# Antibody substitutions at the surface of an Spx/MgsR regulator

A threonine at the end of a helix, with acidic and hydrophobic side chains around it, marks the antibody's site on this Spx/MgsR family transcriptional regulator from Bacillota. All structures and effects on binding described here are computed by a structure prediction model, not measured.

Target sequence: MKLICYKRCSTCKGVEKILDEKNISYELRDIKDENPTREELKAWHEKSGYDIKRFFNTSGKIYREENLKDKLKDMSLEEKYDLLATDGMIVKRPILFTDDDKILVGPDVKKYLESL

Starting antibody Fv: VH: QITLKESGPTLVKPTQTLTLTCTVSGFSLTNYLVNWIRQPPGKALEWLGVILIVGLKFYNAAFMSRLTITKDNSKNQVVLTMNNMDPVDTATYYCARSDFNRRIRGMEYWGQGTLVTVSS VL: DIQMTQSPSSLSASVGDRVTITCKASQDIDSNLAWYQQKPGKAPKLLIYDASKRHTGVPDRFSGSGYGTDFTFTISSLQPEDIATYFCQQYGFSRQTFGQGTKLEIK

Predicted starting complex, target first:
């Protein structure tokens, strides 16, 4: 599996702990140090079946302080990918790539891992 | 060689609209961001705004009601339009490239700047 | 918008001195901070990005540190060519902000 997390995020640490306790092999990518590219975000969104809003860190500082909730309504999908690619801290984490080729974002990651 | 150059009028009357053009060379506007910054004589730098790869824009809140930034990728040009100019807007105006990639997030390359004086 | 408070506003030091300039952000910006040098009549020059990383070609005497809201810029041994105004700049949000600047003079 591949996991995208932020090293200072407590939710991410909890997910890493579940993976370790279950002896699941995974690659770790830090979302701030190695932020997703525009091309990656487009591919992940299209494959995941999620609404693009699920990829936004809606509890994050940038989302609240810049009033992205209202601004996203006026953006095209391509502009949303553009915005997500500017800073990994705008992107929702954790993101899990499962061995059966699914992409899970946020709370769905922990739910999936606990079901194993 | 990477260059940015600001061009446009150097004298503008109060209430007029300023239009400045940043012409870039040595890189593509499809891969890098261009910011506008100004500096009133003897004062601090003021960030004005940025245009992203596909045209999403962010402006300084103090200026956003009268700023427009546009770009033409094929002409290598980024255009600043500022309405309702006032003498307090007298400043040197810069365009500067920032990297879309987080590895270099500062403004690495700057134009030489152009002084715009707003007076009657 | 995020307020960036830079201290001191001016500073006078001798060649060889250690110089320290601080920036404080009104909100947490993680490590998203740059430092610039500006000489009279010139465009700013990027020295430090990501709070602590030296830009290519910047001498080792220039360094930065900090995380969150409190940031420090240091010149370990001041040289005559370091006479300039220094600015911090946050990019932790889509709308960016510069500090008011620190004018550095040699005694």
């Amino acid at each position: 599996m591949k996991l995208i997390c932020y090293k200072r995020c407590s939710t991410c640490k909890g997910v890493e702990k579940i993976l370790d306790e279950k002896n699941i092999s995974y690659e770790l990518r830090d979302i701030k140090d190695e932020n997703p590219t525009r091309e990656e975000l487009k591919a992940w969104h299209e494959k995941s079946g999620y609404d693009i809003k699920r990829f936004f860190n809606t509890s994050g500082k940038i989302y609240r302080e810049e009033n992205l909730k209202d601004k996203l309504k006026d953006m095209s999908l391509e502009e949303k990918y553009d915005l997500l690619a500017t800073d990994g801290m705008i992107v929702k984490r954790p993101i899990l790539f499962t061995d059966d080729d699914k992409i899970l974002v946020g709370p769905d990651v922990k739910k999936y891992l606990e079901s194993l | 060689q990477i260059t940015l150059k600001e061009s446009g009028p150097t004298l503008v009357k109060p209430t007029q609209t300023l239009t400045l053009t940043c012409t870039v060379s040595g890189f593509s506007l499809t891969n890098y961001l261009v910011n506008w910054i100004r500096q009133p004589p003897g004062k601090a730098l003021e960030w004005l705004g940025v245009i992203l790869i596909v045209g999403l824009k962010f402006y300084n809140a103090a200026f956003m009601s009268r700023l427009t930034i546009t770009k033409d990728n094929s002409k290598n040009q980024v255009v600043l339009t500022m309405n309702n100019m006032d003498p307090v807007d007298t400043a040197t105006y810069y365009c500067a490239r920032s990297d879309f990639n987080r590895r270099i997030r500062g403004m690495e390359y700057w134009g030489q700047g152009t002084l715009v004086t707003v007076s009657s | 918008d995020i307020q960036m408070t830079q201290s001191p506003s001016s500073l006078s030091a001798s060649v060889g001195d250690r110089v320290t300039i601080t920036c404080k952000a009104s909100q947490d910006i993680d490590s998203n901070l740059a430092w610039y040098q500006q000489k009279p009549g010139k465009a700013p020059k990027l020295l430090i990005y990501d709070a602590s990383k030296r830009h290519t070609g910047v001498p080792d005497r220039f360094s930065g540190s900090g995380y969150g809201t409190d940031f420090t810029f240091t010149i370990s041994s001041l040289q005559p060519e370091d006479i300039a105004t220094y600015f911090c700049q946050q990019y932790g949000f889509s709308r960016q902000t510069f500090g008011q600047g620190t004018k550095l003079e040699i005694k």

Numbering is sequential along each chain, which makes that threonine target T86. Each step modifies the template, the best design up to that point, and is compared with it.

## Light-chain CDR-L1 and the CDR3 loops

In the first step, light-chain N32Y is predicted to destabilize the complex. The CDR-L1 asparagine hydrogen-bonds to target K32. A bulky tyrosine may be unable to keep that bond, but the variant cannot be placed reliably, so its contacts are unknown.

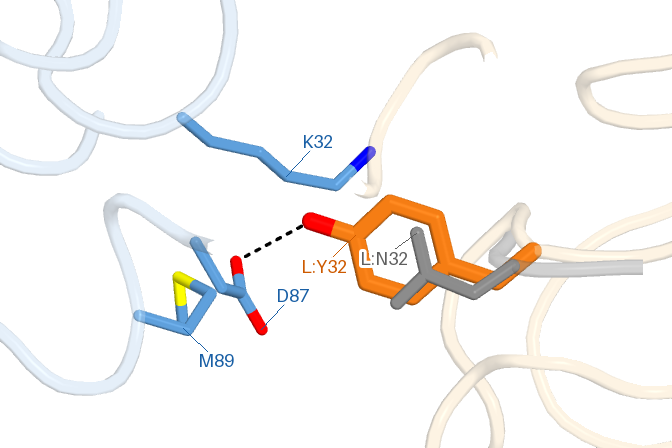
Light-chain N32Y is shown near target K32, D87 and M89, with the old side chain gray, the new one orange and target residues blue. These views use one predicted model apiece and draw its polar contacts as dashes; a bond that most other predictions lack is treated as absent in the text.

Light-chain D28K+D30S is strongly disfavored by the calculation. Both CDR-L1 aspartates form salt bridges with target K61. The variant has no dependable pose, but removing these negative charges and adding a positive one plausibly turns attraction into repulsion.

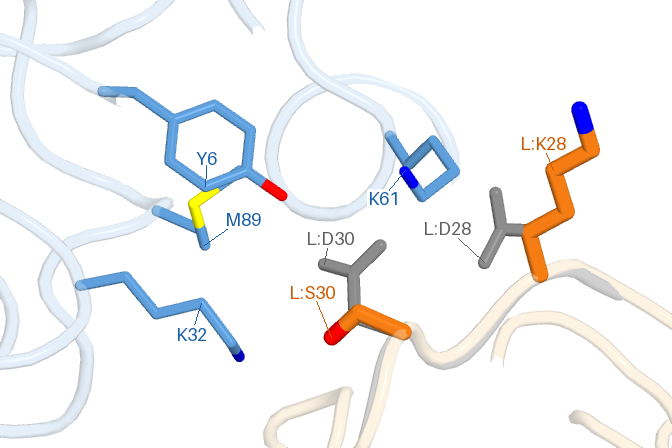
Light-chain D28K+D30S is overlaid on the template pose beside target Y6, K32, K61 and M89.

The variant with heavy-chain R102K + light-chain D28N is expected to be a weaker binder. In the template, the CDR-H3 arginine pairs with target D87 and the aspartate with target K61. Lysine keeps the charge but offers fewer hydrogen bonds, while asparagine is neutral. Either change could matter, and the new geometry is uncertain.

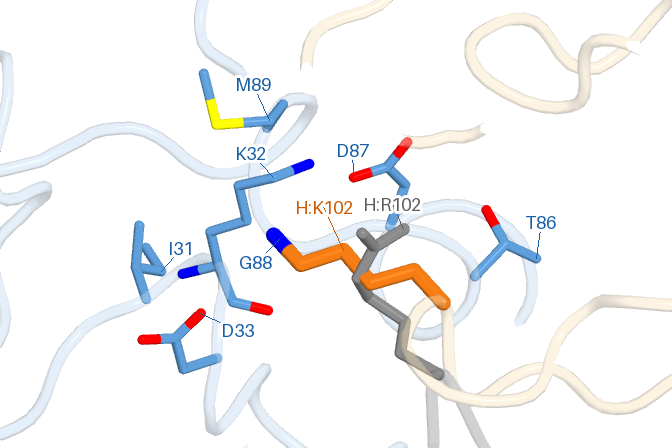
Heavy-chain R102K is overlaid on the template pose near target K32, T86 and D87.

Light-chain D28Q+F93K is predicted to destabilize the complex greatly. Glutamine removes a charge that pairs with target K61, and lysine replaces a CDR-L3 ring resting against target K61, I62 and E65. A cation may suit that spot poorly, although no reliable structure emerges and the two effects cannot be separated.

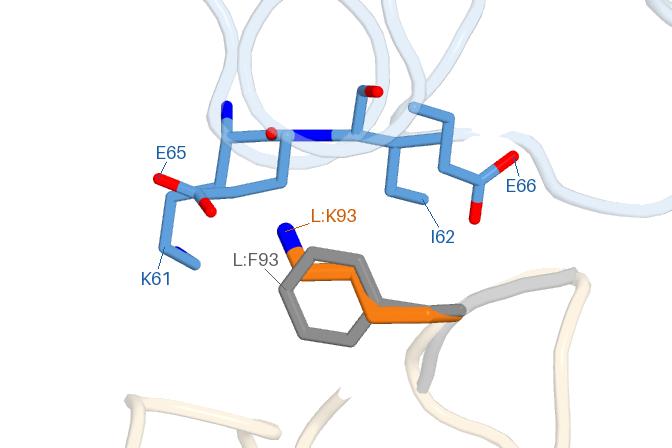
Light-chain F93K is superimposed on the template pose beside target K61, I62, E65 and E66.

The calculation strongly disfavors heavy-chain R105H + light-chain D28Y. The CDR-H3 arginine hydrogen-bonds to the backbone of target T86, which a shorter histidine may not reach, and tyrosine cannot form the aspartate's salt bridge to target K61. With the binding mode unresolved, neither substitution can be singled out.

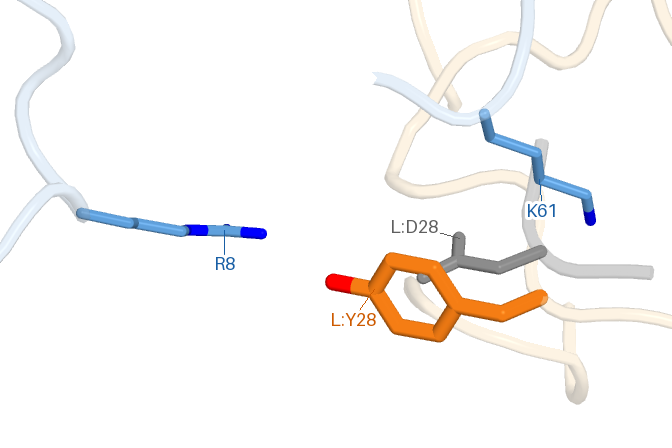
Light-chain D28Y is shown with target R8 and K61.

With light-chain G92K, the antibody is expected to be a much weaker binder. This CDR-L3 glycine only grazes target I62 and D87. Lysine might crowd the interface or distort the loop, but the model gives no trustworthy placement to show either. The starting design remains the template.

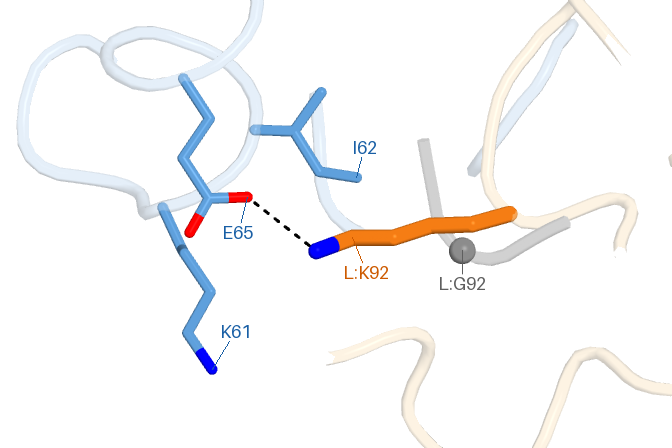
Light-chain G92K is shown with target K61, I62 and E65.

## Light-chain CDR-L3 and the target helices

Light-chain F93L is predicted to stabilize the complex and enters the template. Phenylalanine lies against target K61, I62 and E65, whereas leucine meets target E66, L83 and T86. The smaller, branched hydrophobe may fit more easily between the helices. Elsewhere, light-chain R95 gains a salt bridge to target E65 and heavy-chain V54 reaches target E78, while heavy-chain L56 loses contact with target L83.

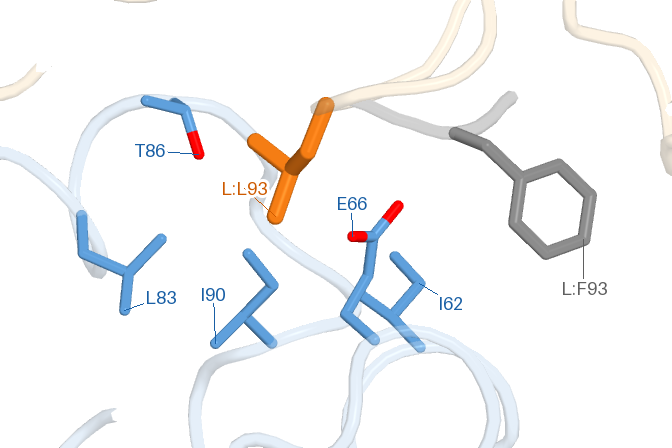
Light-chain F93L is shown among target I62, E66, L83, T86 and I90, with the old binder overlaid on the new pose.

Light-chain S94Y is favored by the calculation and is carried forward. Serine hydrogen-bonds to target E66 through both backbone and side chain. Tyrosine keeps the backbone bond, packs against target I62 and E66, and hydrogen-bonds to target T86, so it may help by spanning the two helices. The pose shifts, bringing heavy-chain F58 onto target E66 and L68 and returning heavy-chain L56 to target L83.

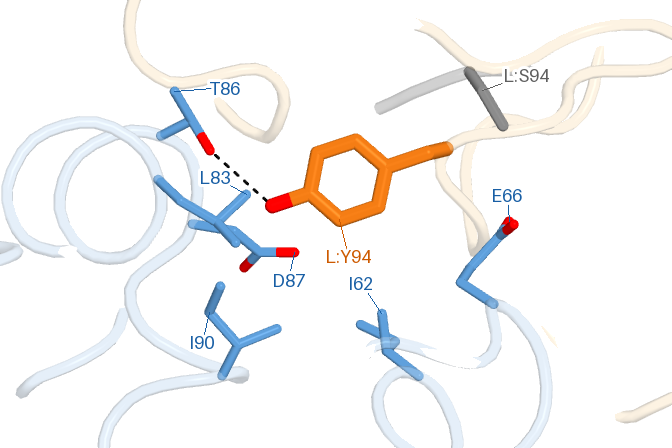
Light-chain S94Y is shown among target I62, E66, L83, T86 and I90.

## Heavy-chain CDR-H2

The heavy-chain I53P+L56I variant is expected to be a stronger binder and becomes the template. Heavy-chain position 53 stays peripheral, brushing target R38 as isoleucine and target T86 as proline. Heavy-chain I56 retains the leucine's packing against target M75 and L83 but not K71. These contacts do not explain the gain. Both new residues may stiffen the loop, though neither is tested alone.

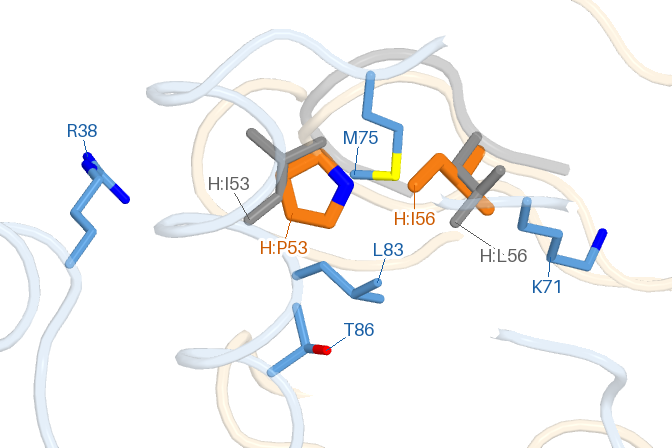
Heavy-chain I53P+L56I is shown with target R38, K71, M75, L83 and T86.

## Light-chain CDR-L3 around target E65 and E66

The reversion light-chain Y94S is predicted to destabilize the complex. Serine restores its side-chain hydrogen bond to target E66 but gives up the ring's packing and the bond to target T86. The antibody shifts, and heavy-chain F58 leaves target E66 and L68, suggesting that tyrosine also helps orient the heavy chain.

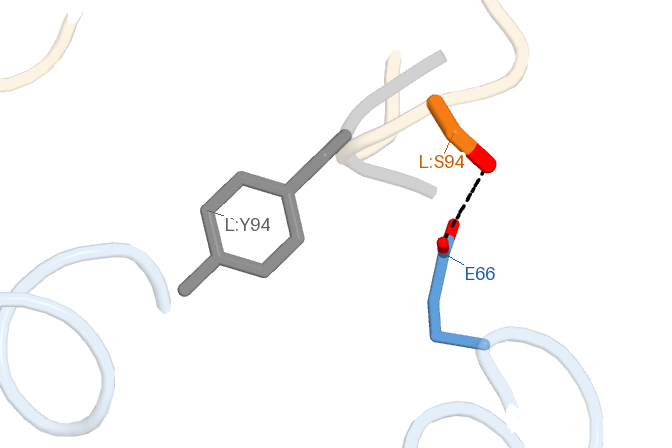
Light-chain Y94S is shown beside target E66, with the old binder overlaid on the new pose.

The calculation disfavors light-chain R95N. Arginine lies along target E66, forms a salt bridge with it and hydrogen-bonds to the backbone of target E65. Asparagine retains only the bond from its own backbone to target E66, apparently lacking the length and charge that suit this acidic patch.

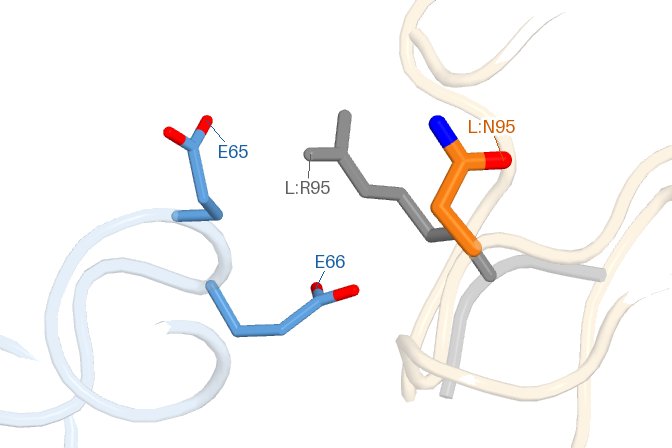
Light-chain R95N is shown with target E65 and E66.

Light-chain L93T is expected to give a much weaker binder, so leucine stays. In the current template, the leucine rests against target I62 and E65. Threonine instead contacts and hydrogen-bonds to target E66, and light-chain D28 loses its backbone bond to target K61. The new polar contact seems a poor exchange for hydrophobic packing.

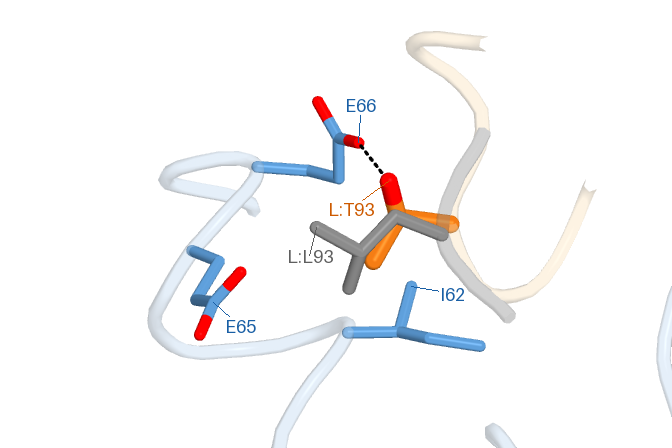
Light-chain L93T is shown with target I62, E65 and E66.

## Heavy-chain CDR-H2 at target E79 and D82

Heavy-chain V54A is predicted to stabilize the complex and joins the template. Alanine preserves the valine's packing against target E79 and D82 and adds a backbone hydrogen bond to D82. Heavy-chain L52 and I56 gain contacts with target L83 and E79, respectively, and the backbone of heavy-chain T30 bonds to target R38. A smaller side chain probably lets the loop settle closer to the helix.

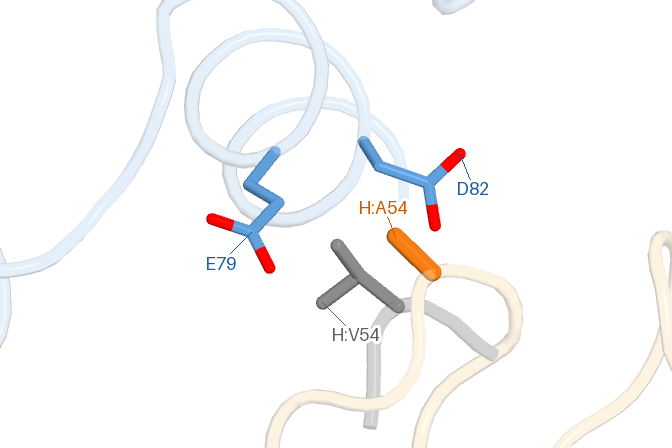
Heavy-chain V54A is shown with target E79 and D82.

## Heavy-chain CDR-H1 and light-chain position 94

Heavy-chain N31S + light-chain Y94S is disfavored by the calculation. The CDR-H1 asparagine hydrogen-bonds to target R38, whereas its replacement makes no lasting contact. The template's tyrosine now packs against target I62, E66, L83 and I90 and bonds to T86 and the L83 backbone, while serine there engages only E66. The pose shifts, and new CDR-L1 bonds to target K61 and K32 apparently do not compensate.

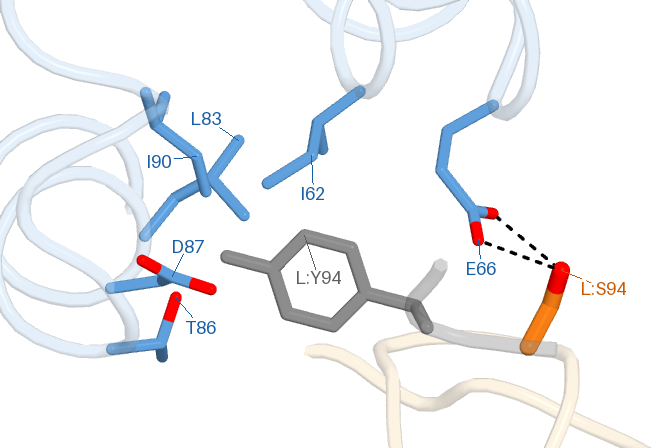
Light-chain Y94S is shown among target I62, E66, L83, T86 and I90.

On its own, light-chain Y94S is predicted to destabilize this template's complex greatly. Serine again bonds only to target E66, and as the antibody moves, heavy-chain L52 loses target L83 and heavy-chain K57 loses its backbone bond to target K71. Removing tyrosine could therefore account for the preceding result, although the contacts do not show why the double substitution costs less.

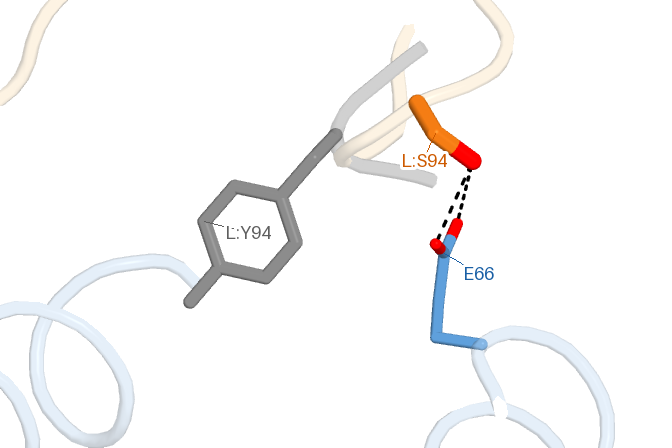
Light-chain Y94S is drawn next to target E66, with the old binder superimposed on the new pose.

The light-chain Y94R variant is expected to be a much weaker binder. Arginine packs against target E66 and forms a salt bridge with it, but comes close to positively charged target K71 and lacks the tyrosine's contacts with target I62, L83, T86 and I90. The shifted pose also separates heavy-chain T30 and N31 from target R38. Charge pairing seems unable to replace the ring's fit.

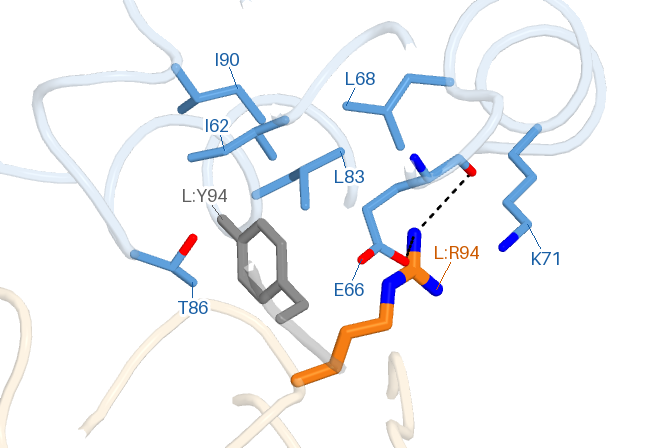
Light-chain Y94R is shown among target I62, E66, K71, L83, T86 and I90.

## The whole interface

The best design in the series carries heavy-chain I53P+V54A+L56I and light-chain F93L+S94Y. It is expected to be a much stronger binder than the starting antibody, and its interface is modelled with confidence.

Final antibody Fv: VH: QITLKESGPTLVKPTQTLTLTCTVSGFSLTNYLVNWIRQPPGKALEWLGVILPAGIKFYNAAFMSRLTITKDNSKNQVVLTMNNMDPVDTATYYCARSDFNRRIRGMEYWGQGTLVTVSS VL: DIQMTQSPSSLSASVGDRVTITCKASQDIDSNLAWYQQKPGKAPKLLIYDASKRHTGVPDRFSGSGYGTDFTFTISSLQPEDIATYFCQQYGLYRQTFGQGTKLEIK

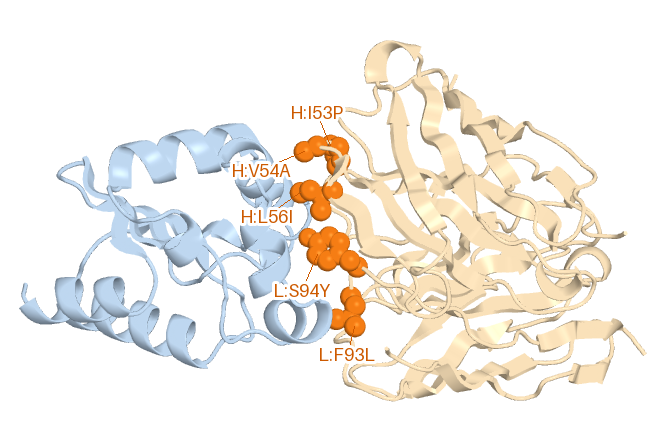
The final complex is shown with the target pale blue, the binder pale orange and side chains that differ from the start as orange spheres.

The predictions favor a CDR-L3 that combines hydrophobic packing with well-placed polar groups. Light-chain position 93 does best as leucine against target I62 and E65. Light-chain position 94 favors tyrosine, whose ring meets target I62, L83 and I90 while its hydroxyl reaches T86. Light-chain position 95 favors a long, positive arginine for target E66.

In CDR-H2, the predictions favor a small heavy-chain A54 against target E79 and D82, with heavy-chain P53 and I56 supported only as a pair. Complementary charges complete the modelled interface: heavy-chain R102 and R103 pair with target D87, light-chain D30 with target R8 and K32, and light-chain D50 with target K32.

The calculations argue against tyrosine at light-chain position 32 and, in CDR-L3, against lysine at 92, threonine at 93, serine or arginine at 94, and asparagine at 95. They also favor keeping CDR-L1 acidic, although its aspartates are changed only in double substitutions.